Client: My target is an Aggregatibacter protein from the family of mannosyltransferase OCH1 and related enzymes. The site spans its N-terminal helices and loops, helices and strands further along the chain.

Target: MYILKKILLEFISLFGISKANRKAIRKYMSILLSLEQEKIRRNKRYLNKYINIKINKNLDYFKGDLPVWQLWLQGYDNSPQIVKNCINSVRFFCKNRKIILLTKDNLNQYVSLPGCIIKKYNLGIITHTHFSDLVRVALLCEHGGTWIDSTVLLTGEIPKKILEAPLFMFSSPKGDFYYKTHLISSWFIHSSKKNNLLISLRDSLFSYWEHENNLRDYYLVHLIFRNIIDFSDDLKKEWNSLYHLPNNNPHTLQLKLGDCFNMKEYLEIKELTFIHKLTYKFKPLSIKLDDNLTYWDLLSSDRTFSKIF

Starting minibinder: GDGEYEAMLQEVQELKQDLREYKRKVKKYRAEGDKKKAKYYQDLYGIVEIVLEVAEIKYIPLSDASSHVYQDDE

Computed backbone of the complex, before any changes:
């Protein structure tokens, strides 16, 4: 049973359908969100002990042609078609840059992680997903560049204002649910070499894994990043001086994967954002109401999107 | 865990399909004159709509920490 369906079943069990109304379910959901925020705040407080601030005030940021980095451990040929389509979109829109797809075979050429992290990864204590979090942060600290998850579809060029920033991540606007706890999205990161915020994040993540033998929270990277900003006035000022974009529009297609495709709607989505965070884990719905193509059908096809980018 | 965000995305799609079915059932039972069943599905539609609204506003704009970088067999 999934989280949302569990909430529905518990609400209906407590109050019945005949007593259900919009006001009652909103109040119920508000209580659940309050409890979730308390749990997140406790986890965030626990992580304060691993915060490791690093600031070099005399760095001169290099702004030349930095690489684009992607990761698929099994390699391009063994990736799902939707991942291939996303990688191909990056190759198309970033064709003037050096693009490096990291795999299990070439990863050690570009990134070096502490022995304790490598050991915990080999033991399965660190998952593949979290390993990629450690890789992207360490990689960007050393080399700079643009990290793009292999499940990200581009439909336009990356704006120059992003590429000119010493650090860019999509982020929660002030007032959003995750603003005070998570703040950033990690699936797209542009950075100069040795950026102070990323070095502090890297060193804090390394400190965590020196002392912990399990992943306490799926969003470890986000909670630690937010703590760094909350803990250091200097890094808070550095973050606040950066160019920011909201992280909502890049998720519109992800939320529509099961919806019937509509060209006018798709063009409107592409007008709002050049970048779309997707997933390779989508299970087609078991009941067919008609034979119309869904967004998933199009985005996972090897033919349909080559001319629509 | 690692799959919780992906499972929630899947739930959102399944619940959207349920909303379409509930709307169809409201129309069906109104046409048949079954006011009790029509109200049942109208009320259920309203509850599910609010859960989806909150989930899409509060949970999903964060995105996961990263996508999987490996495809498991199971």
């Amino acid at each position: 049973m999934y989280i949302l369906k569990k909430i529905l079943l518990e609400f209906i069990s407590l109050f019945g359908i005949s007593k259900a109304n919009r006001k009652a379910i909103r109040k119920y959901m508000s209580i659940l969100l309050s409890l979730e925020q308390e749990k997140i705040r406790r986890n965030k407080r626990y992580l304060n002990k691993y915060i490791n601030i690093k600031i070099n005030k005399n760095l001169d940021y290099f702004k030349g042609d930095l690489p684009v980095w992607q990761l698929w451990l099994q390699g391009y040929d063994n990736s799902p078609q939707i991942v291939k389509n996303c990688i191909n979109s990056v190759r198309f829109f970033c064709k003037n840059r050096k693009i490096i797809l990291l795999t299990k075979d070439n990863l050690n050429q570009y990134v070096s992680l502490p022995g304790c992290i490598i050991k915990k990864y080999n033991l399965g204590i660190i998952t593949h997903t979290h390993f990629s979090d450690l890789v992207r942060v360490a990689l960007l600290c050393e080399h700079g560049g643009t990290w793009i998850d292999s499940t990200v579809l581009l439909t336009g060029e990356i704006p120059k204002k992003i590429l000119e920033a010493p650090l860019f991540m999509f982020s929660s606007p002030k007032g959003d649910f995750y603003y005070k706890t998570h703040l950033i999205s990690s699936w797209f990161i542009h950075s100069s070499k040795k950026n102070n915020l990323l070095i502090s994040l890297r060193d804090s993540l390394f400190s965590y894994w020196e002392h912990e033998n399990n992943l306490r929270d799926y969003y470890l990277v986000h909670l630690i990043f937010r703590n760094i900003i909350d803990f250091s006035d200097d890094l808070k000022k550095e973050w606040n001086s950066l160019y920011h974009l909201p992280n909502n529009n890049p998720h519109t297609l992800q939320l529509k994967l099961g919806d019937c495709f509509n060209m006018k709607e798709y063009l409107e989505i592409k007008e709002l954002t050049f970048i779309h965070k997707l997933t390779y884990k989508f299970k087609p719905l078991s009941i067919k109401l008609d034979d119309n193509l869904t967004y998933w059908d199009l985005l996972s096809s090897d033919r349909t999107f080559s001319k629509i980018f | 865990g690692d799959g919780e965000y992906e499972a929630m995305l899947q739930e959102v799609q399944e619940l959207k399909q349920d909303l379409r079915e509930y709307k169809r059932k409201v129309k069906k039972y109104r046409a048949e004159g079954d006011k009790k069943k029509a109200k049942y599905y109208q009320d259920l539609y309203g509850i599910v709509e609010i859960v989806l609204e909150v989930a899409e506003i509060k949970y999903i704009p964060l995105s996961d920490a990263s996508s999987h970088v490996y495809q498991d067999d199971e």

Consultant: The structures here are modelled, so read every effect on binding as a prediction, not a measurement. Each binder mutant is compared with the template, the best design so far.

Client: Tighter or looser binding after V to L at position 51, V to F at 54 and H to E at 68?

Consultant: Tighter, by prediction, so this becomes the template. F54 keeps valine's contacts with target M29 and L33 and adds R26 and S30. Where histidine only rested against target Y280, E68 also forms a salt bridge with K277 and a hydrogen bond with T279. L51 retains target M29 while changing its other neighbours. Any of the three could contribute.

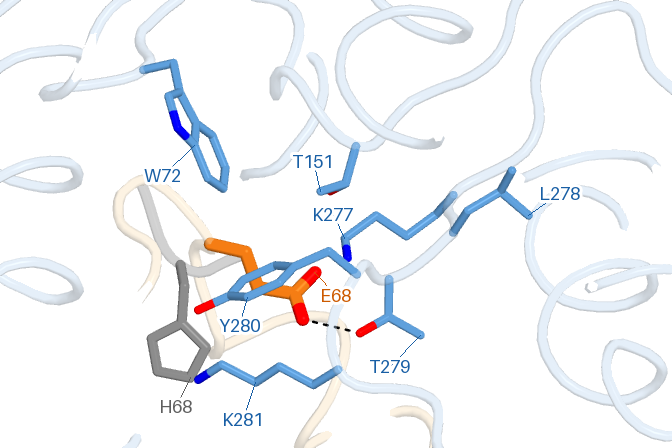
H to E at position 68, old side chain gray and new orange, with target K277, T279 and Y280 in blue. These views use one predicted model apiece and draw its polar contacts as dashes; the text goes by what most predictions agree on, which may be fewer bonds.

Client: Do I to Y at position 47 and Y to L at 70 make a better or a worse binder?

Consultant: A worse binder, as modelled. Y47 reaches more of the target than isoleucine, hydrogen bonding to the backbone of G16 and S18, while L70 loses target Q74. Extra contacts need not mean a better fit.

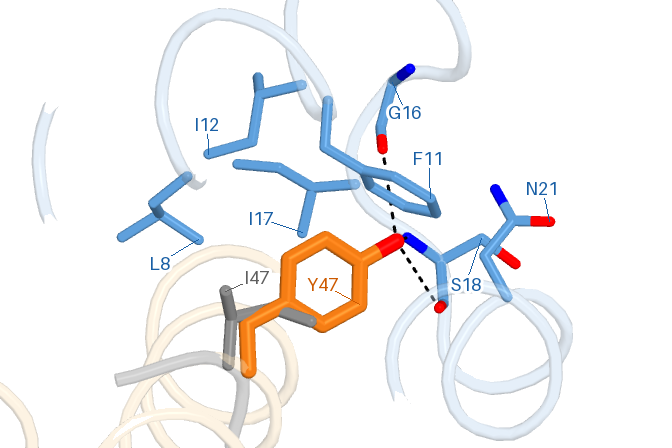
I to Y at position 47, with target L8, G16 and S18.

Client: Classify L to V at position 51, F to V at 54 and E to F at 68: enhancing, neutral or detrimental?

Consultant: Detrimental to predicted affinity. The smaller V54 gives up target R26 and S30, and V51 loses M29. Uncharged F68 cannot form the salt bridge with target K277, and lies by H128 and T129 as the binder shifts.

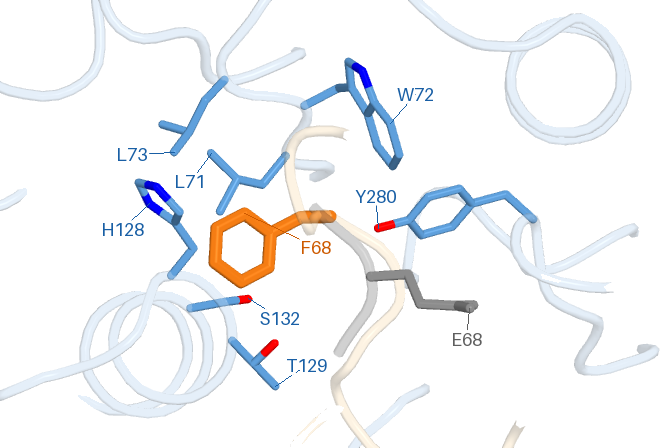
E to F at position 68, with target H128 and T129.

Client: Do D to H at position 18, A to S at 65 and E to Y at 68 tend to improve or spoil binding?

Consultant: They are predicted to spoil it badly. D18 and E68 paired with target K5 and K277, and both salt bridges vanish, a plausible cause. The binder repositions, and S65 loses alanine's packing against target Y218 and Y219.

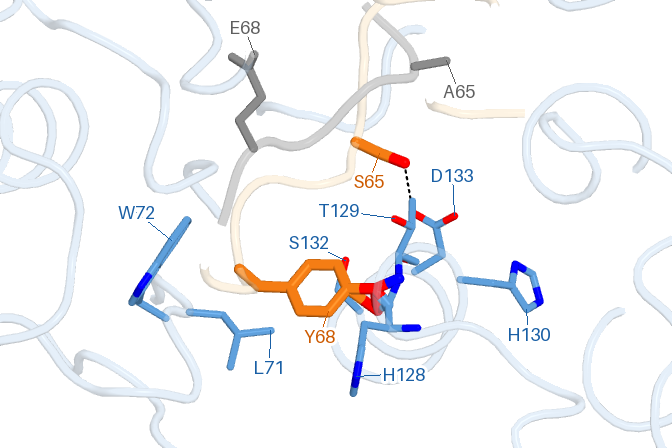
E to Y at position 68 and A to S at 65, with target H128 and T129, the old binder overlaid on the new pose.

Client: After D to L at position 64, A to L at 65 and S to N at 67, how well does it bind?

Consultant: Less well than before, the models suggest. Leucine's side chain cannot replace D64's hydrogen bonds to target S185, W187, N247 and H251. N67 keeps target D133 but loses R136. Broader packing by L65 apparently does not compensate.

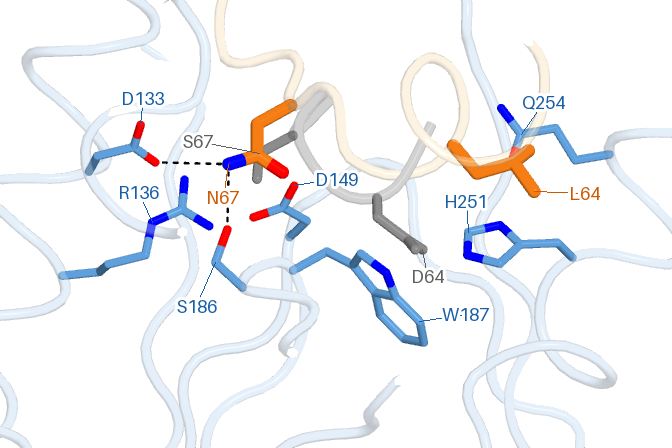
D to L at position 64 and S to N at 67, with target D133, W187 and H251, the old binder overlaid on the new pose.

Client: Tighter or looser after R to G at position 20, F to L at 54 and L to G at 62?

Consultant: Much looser, by prediction. R20's salt bridge to target D259 disappears, L54 loses target R26 and S30, and G62 has no side chain to lay against target Y218 and Y219. Glycines may also destabilize both binder helices.

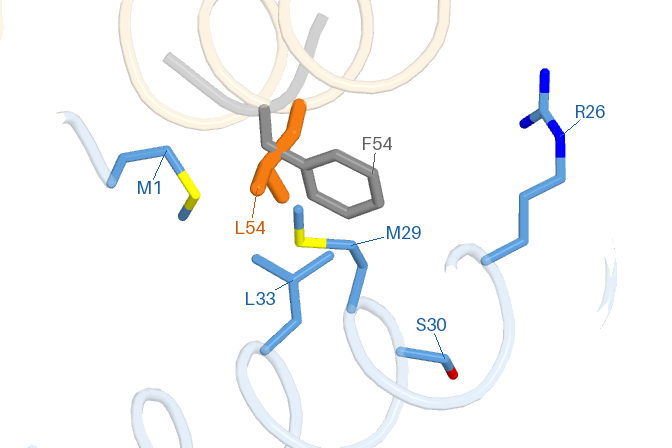
F to L at position 54, with target R26, M29 and L33.

Client: Better or worse with L to V at position 51 and Y to F at 70?

Consultant: A worse binder, as computed. V51 trades target M1 and K5 for L4 and L8. F70 keeps all of tyrosine's contacts, which casts suspicion on the shorter valine without isolating it.

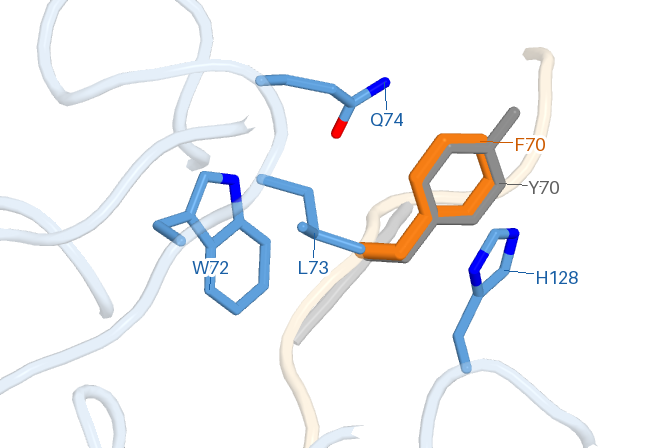
Y to F at position 70, with target L73, Q74 and H128.

Client: Are E to R at position 11 and Q to P at 71 enhancing, neutral or detrimental?

Consultant: Strongly detrimental to modelled affinity. Q71, in the binder's tail, made a backbone hydrogen bond to target Q74 and lay against P80 and Y280. Proline, rigid and lacking a backbone NH, only grazes Q74. R11 reverses a charge but keeps target M1 and adds Y2.

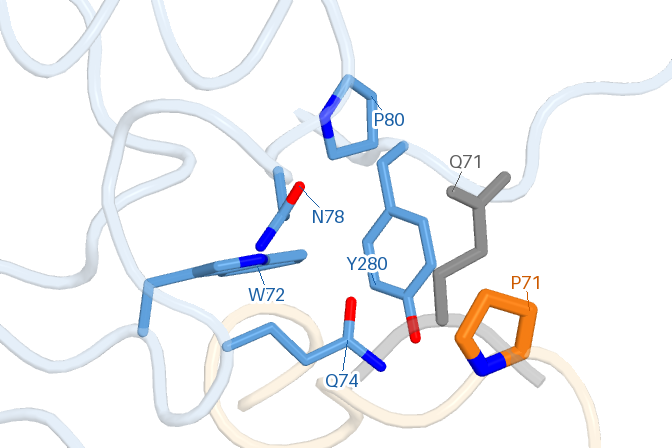
Q to P at position 71, with target Q74, P80 and Y280.

Client: Do E to Q at position 56 and P to A at 61 improve or spoil binding?

Consultant: They are expected to improve it, and both join the template. Their contacts hardly explain why: Q56 still meets target L255, and A61 keeps target Y178 but loses Y219. Removing proline may relax the second helix, where binder L62 and D64 gain backbone hydrogen bonds to target Y218 and S186.

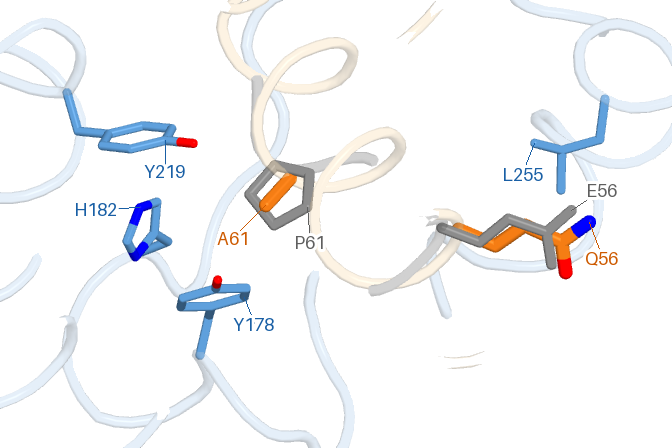
P to A at position 61 and E to Q at 56, with target Y178, Y219 and L255.

Client: How well does it bind after D to G at position 43 and Y to H at 70?

Consultant: About as well as before, by prediction, so the template stands. G43 loses target I17, while H70 preserves tyrosine's packing against target L73 and H128.

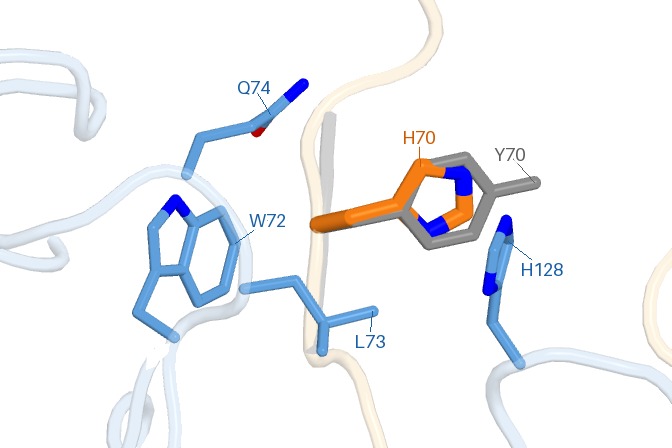
Y to H at position 70, with target L73 and H128.

Client: Tighter or looser after V to A at position 69 and Y to H at 70?

Consultant: Neither, really, in the models. A69 loses target H128 and S132 but keeps its backbone hydrogen bond with L73, which may matter more. H70 again mimics tyrosine. Neither mutation is kept.

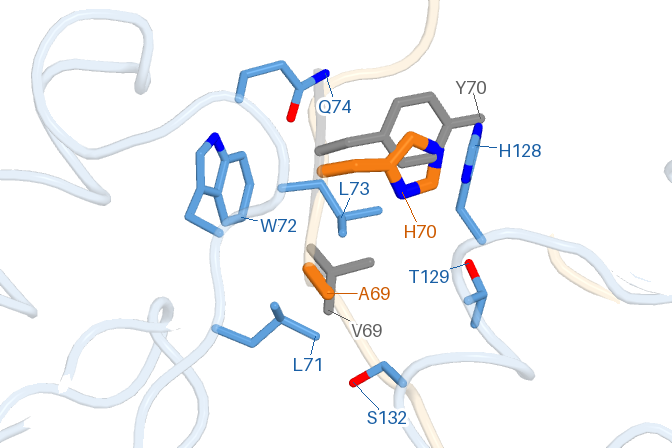
V to A at position 69 and Y to H at 70, with target L71, L73 and H128.

Client: Do Y to L at position 5, Q to V at 13 and D to Y at 43 make it better or worse?

Consultant: A better binder, as predicted, and the new template. Glutamine touched target F282; nonpolar V13 adds L285, plausibly suiting that greasy patch. Y43 exchanges target I17 for packing and a hydrogen bond at A20, while L5 loses tyrosine's bond to target Q254. No single mutation can take the credit.

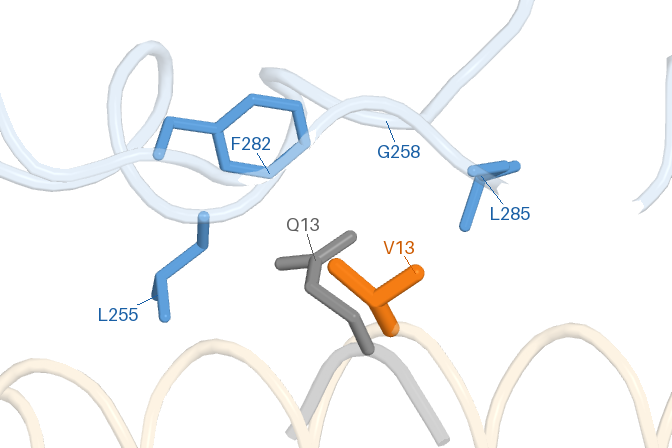
Q to V at position 13, with target F282 and L285.

Client: How would you classify I to W at position 57, D to K at 64 and Q to Y at 71?

Consultant: Detrimental to predicted binding. K64 finds new partners, including target S172, but forfeits aspartate's hydrogen bonds to S185, W187, N247 and H251. That may outweigh W57's fuller packing against target L33, F177 and Y178. Y71 keeps glutamine's contacts.

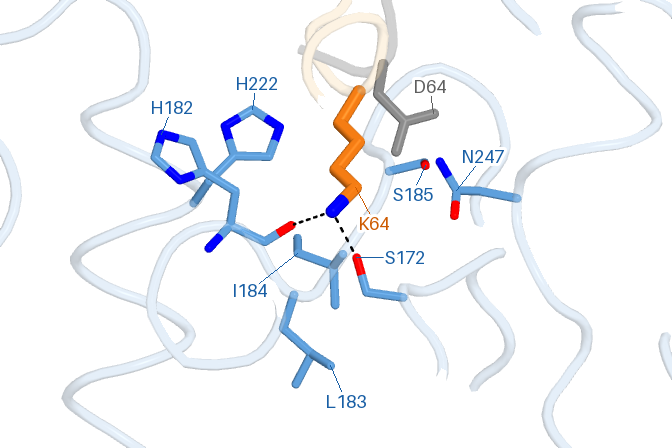
D to K at position 64, with target S172, S185 and N247.

Client: Would L to Y at position 9, R to E at 20 and E to G at 53 improve or spoil binding?

Consultant: They are expected to spoil it severely. G53 removes a salt bridge to target R26, and E20 puts an acid where arginine brushed target D259, possibly causing repulsion. Y9 touches target F282 just as leucine did.

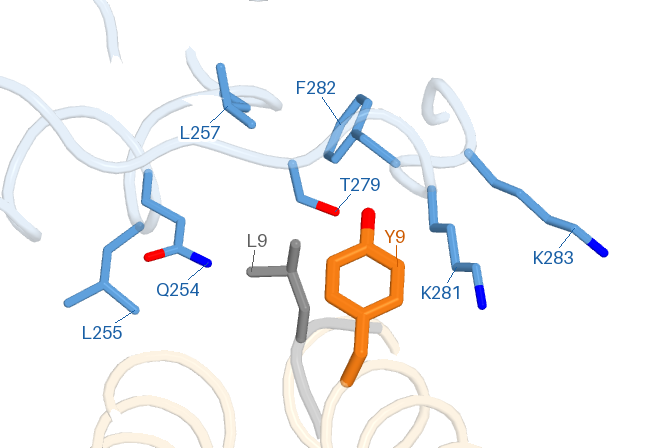
L to Y at position 9, with target L255 and F282.

Client: After V to I at position 26, V to F at 69 and Y to F at 70, how well does it bind?

Consultant: About as well as before, as modelled, leaving the template unchanged. Position 26 has no lasting target contact either way, F69 adds target T129, and F70 holds the same partners without the hydroxyl.

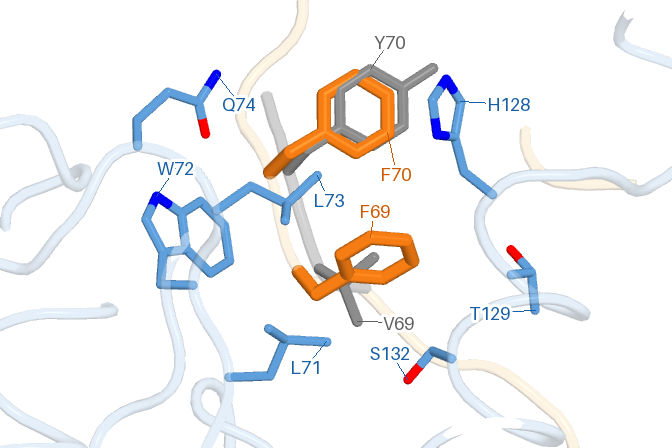
V to F at position 69 and Y to F at 70, with target L73, H128 and T129.

Client: Tighter or looser after G to Q at position 1, Y to V at 43 and V to W at 69?

Consultant: Neither, really, by prediction. W69 adds target F131 and a hydrogen bond to H128's backbone. V43 still touches target A20 but loses the hydrogen bond, and Q1 only skims the target.

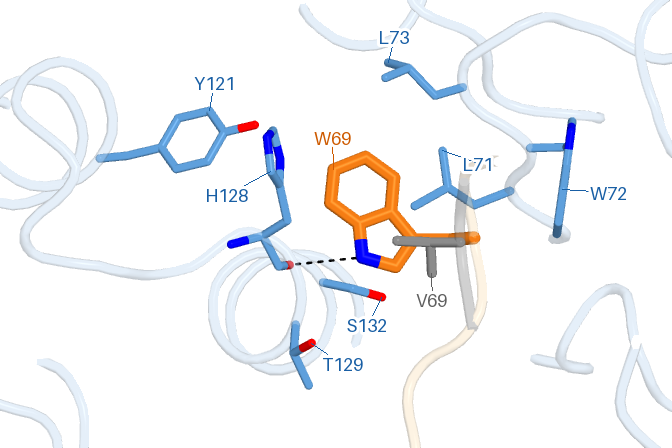
V to W at position 69, with target L71, H128 and S132.

Client: Which design comes out best?

Consultant: The current template, predicted to bind far better than the start. It carries the new residues L5, V13, Y43, L51, F54, Q56, A61 and E68.

Final sequence: GDGELEAMLQEVVELKQDLREYKRKVKKYRAEGDKKKAKYYQYLYGIVEILLEFAQIKYIALSDASSEVYQDDE

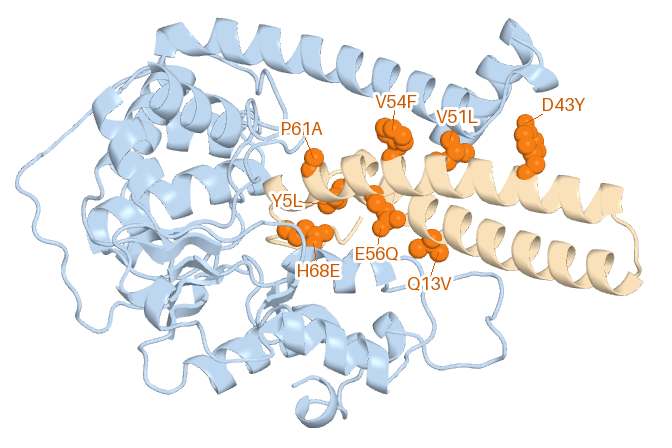
The final complex, target pale blue and binder pale orange, with side chains that differ from the start as orange spheres.

Client: So what does this target want from a binder?

Consultant: The mutations come in groups, so individual roles are inferred. The predictions favor acids at specific binder positions: D64 among target S185, W187, N247 and H251, E68 by target T279, and D18 and E53 opposite target K5 and R26. They also favor nonpolar packing: F54 against target M29 and L33, leucine at 51, V13 against target F282 and L285, and a small A65 beside target Y218 and Y219.

In the binder's tail, positions 69 to 71 supply backbone hydrogen bonds; 69 tolerates small or large nonpolar side chains, and 70 accepts several aromatic rings. The predictions argue against removing those acids, against proline at 61 or 71, and against glycine at helical positions 20, 53 and 62.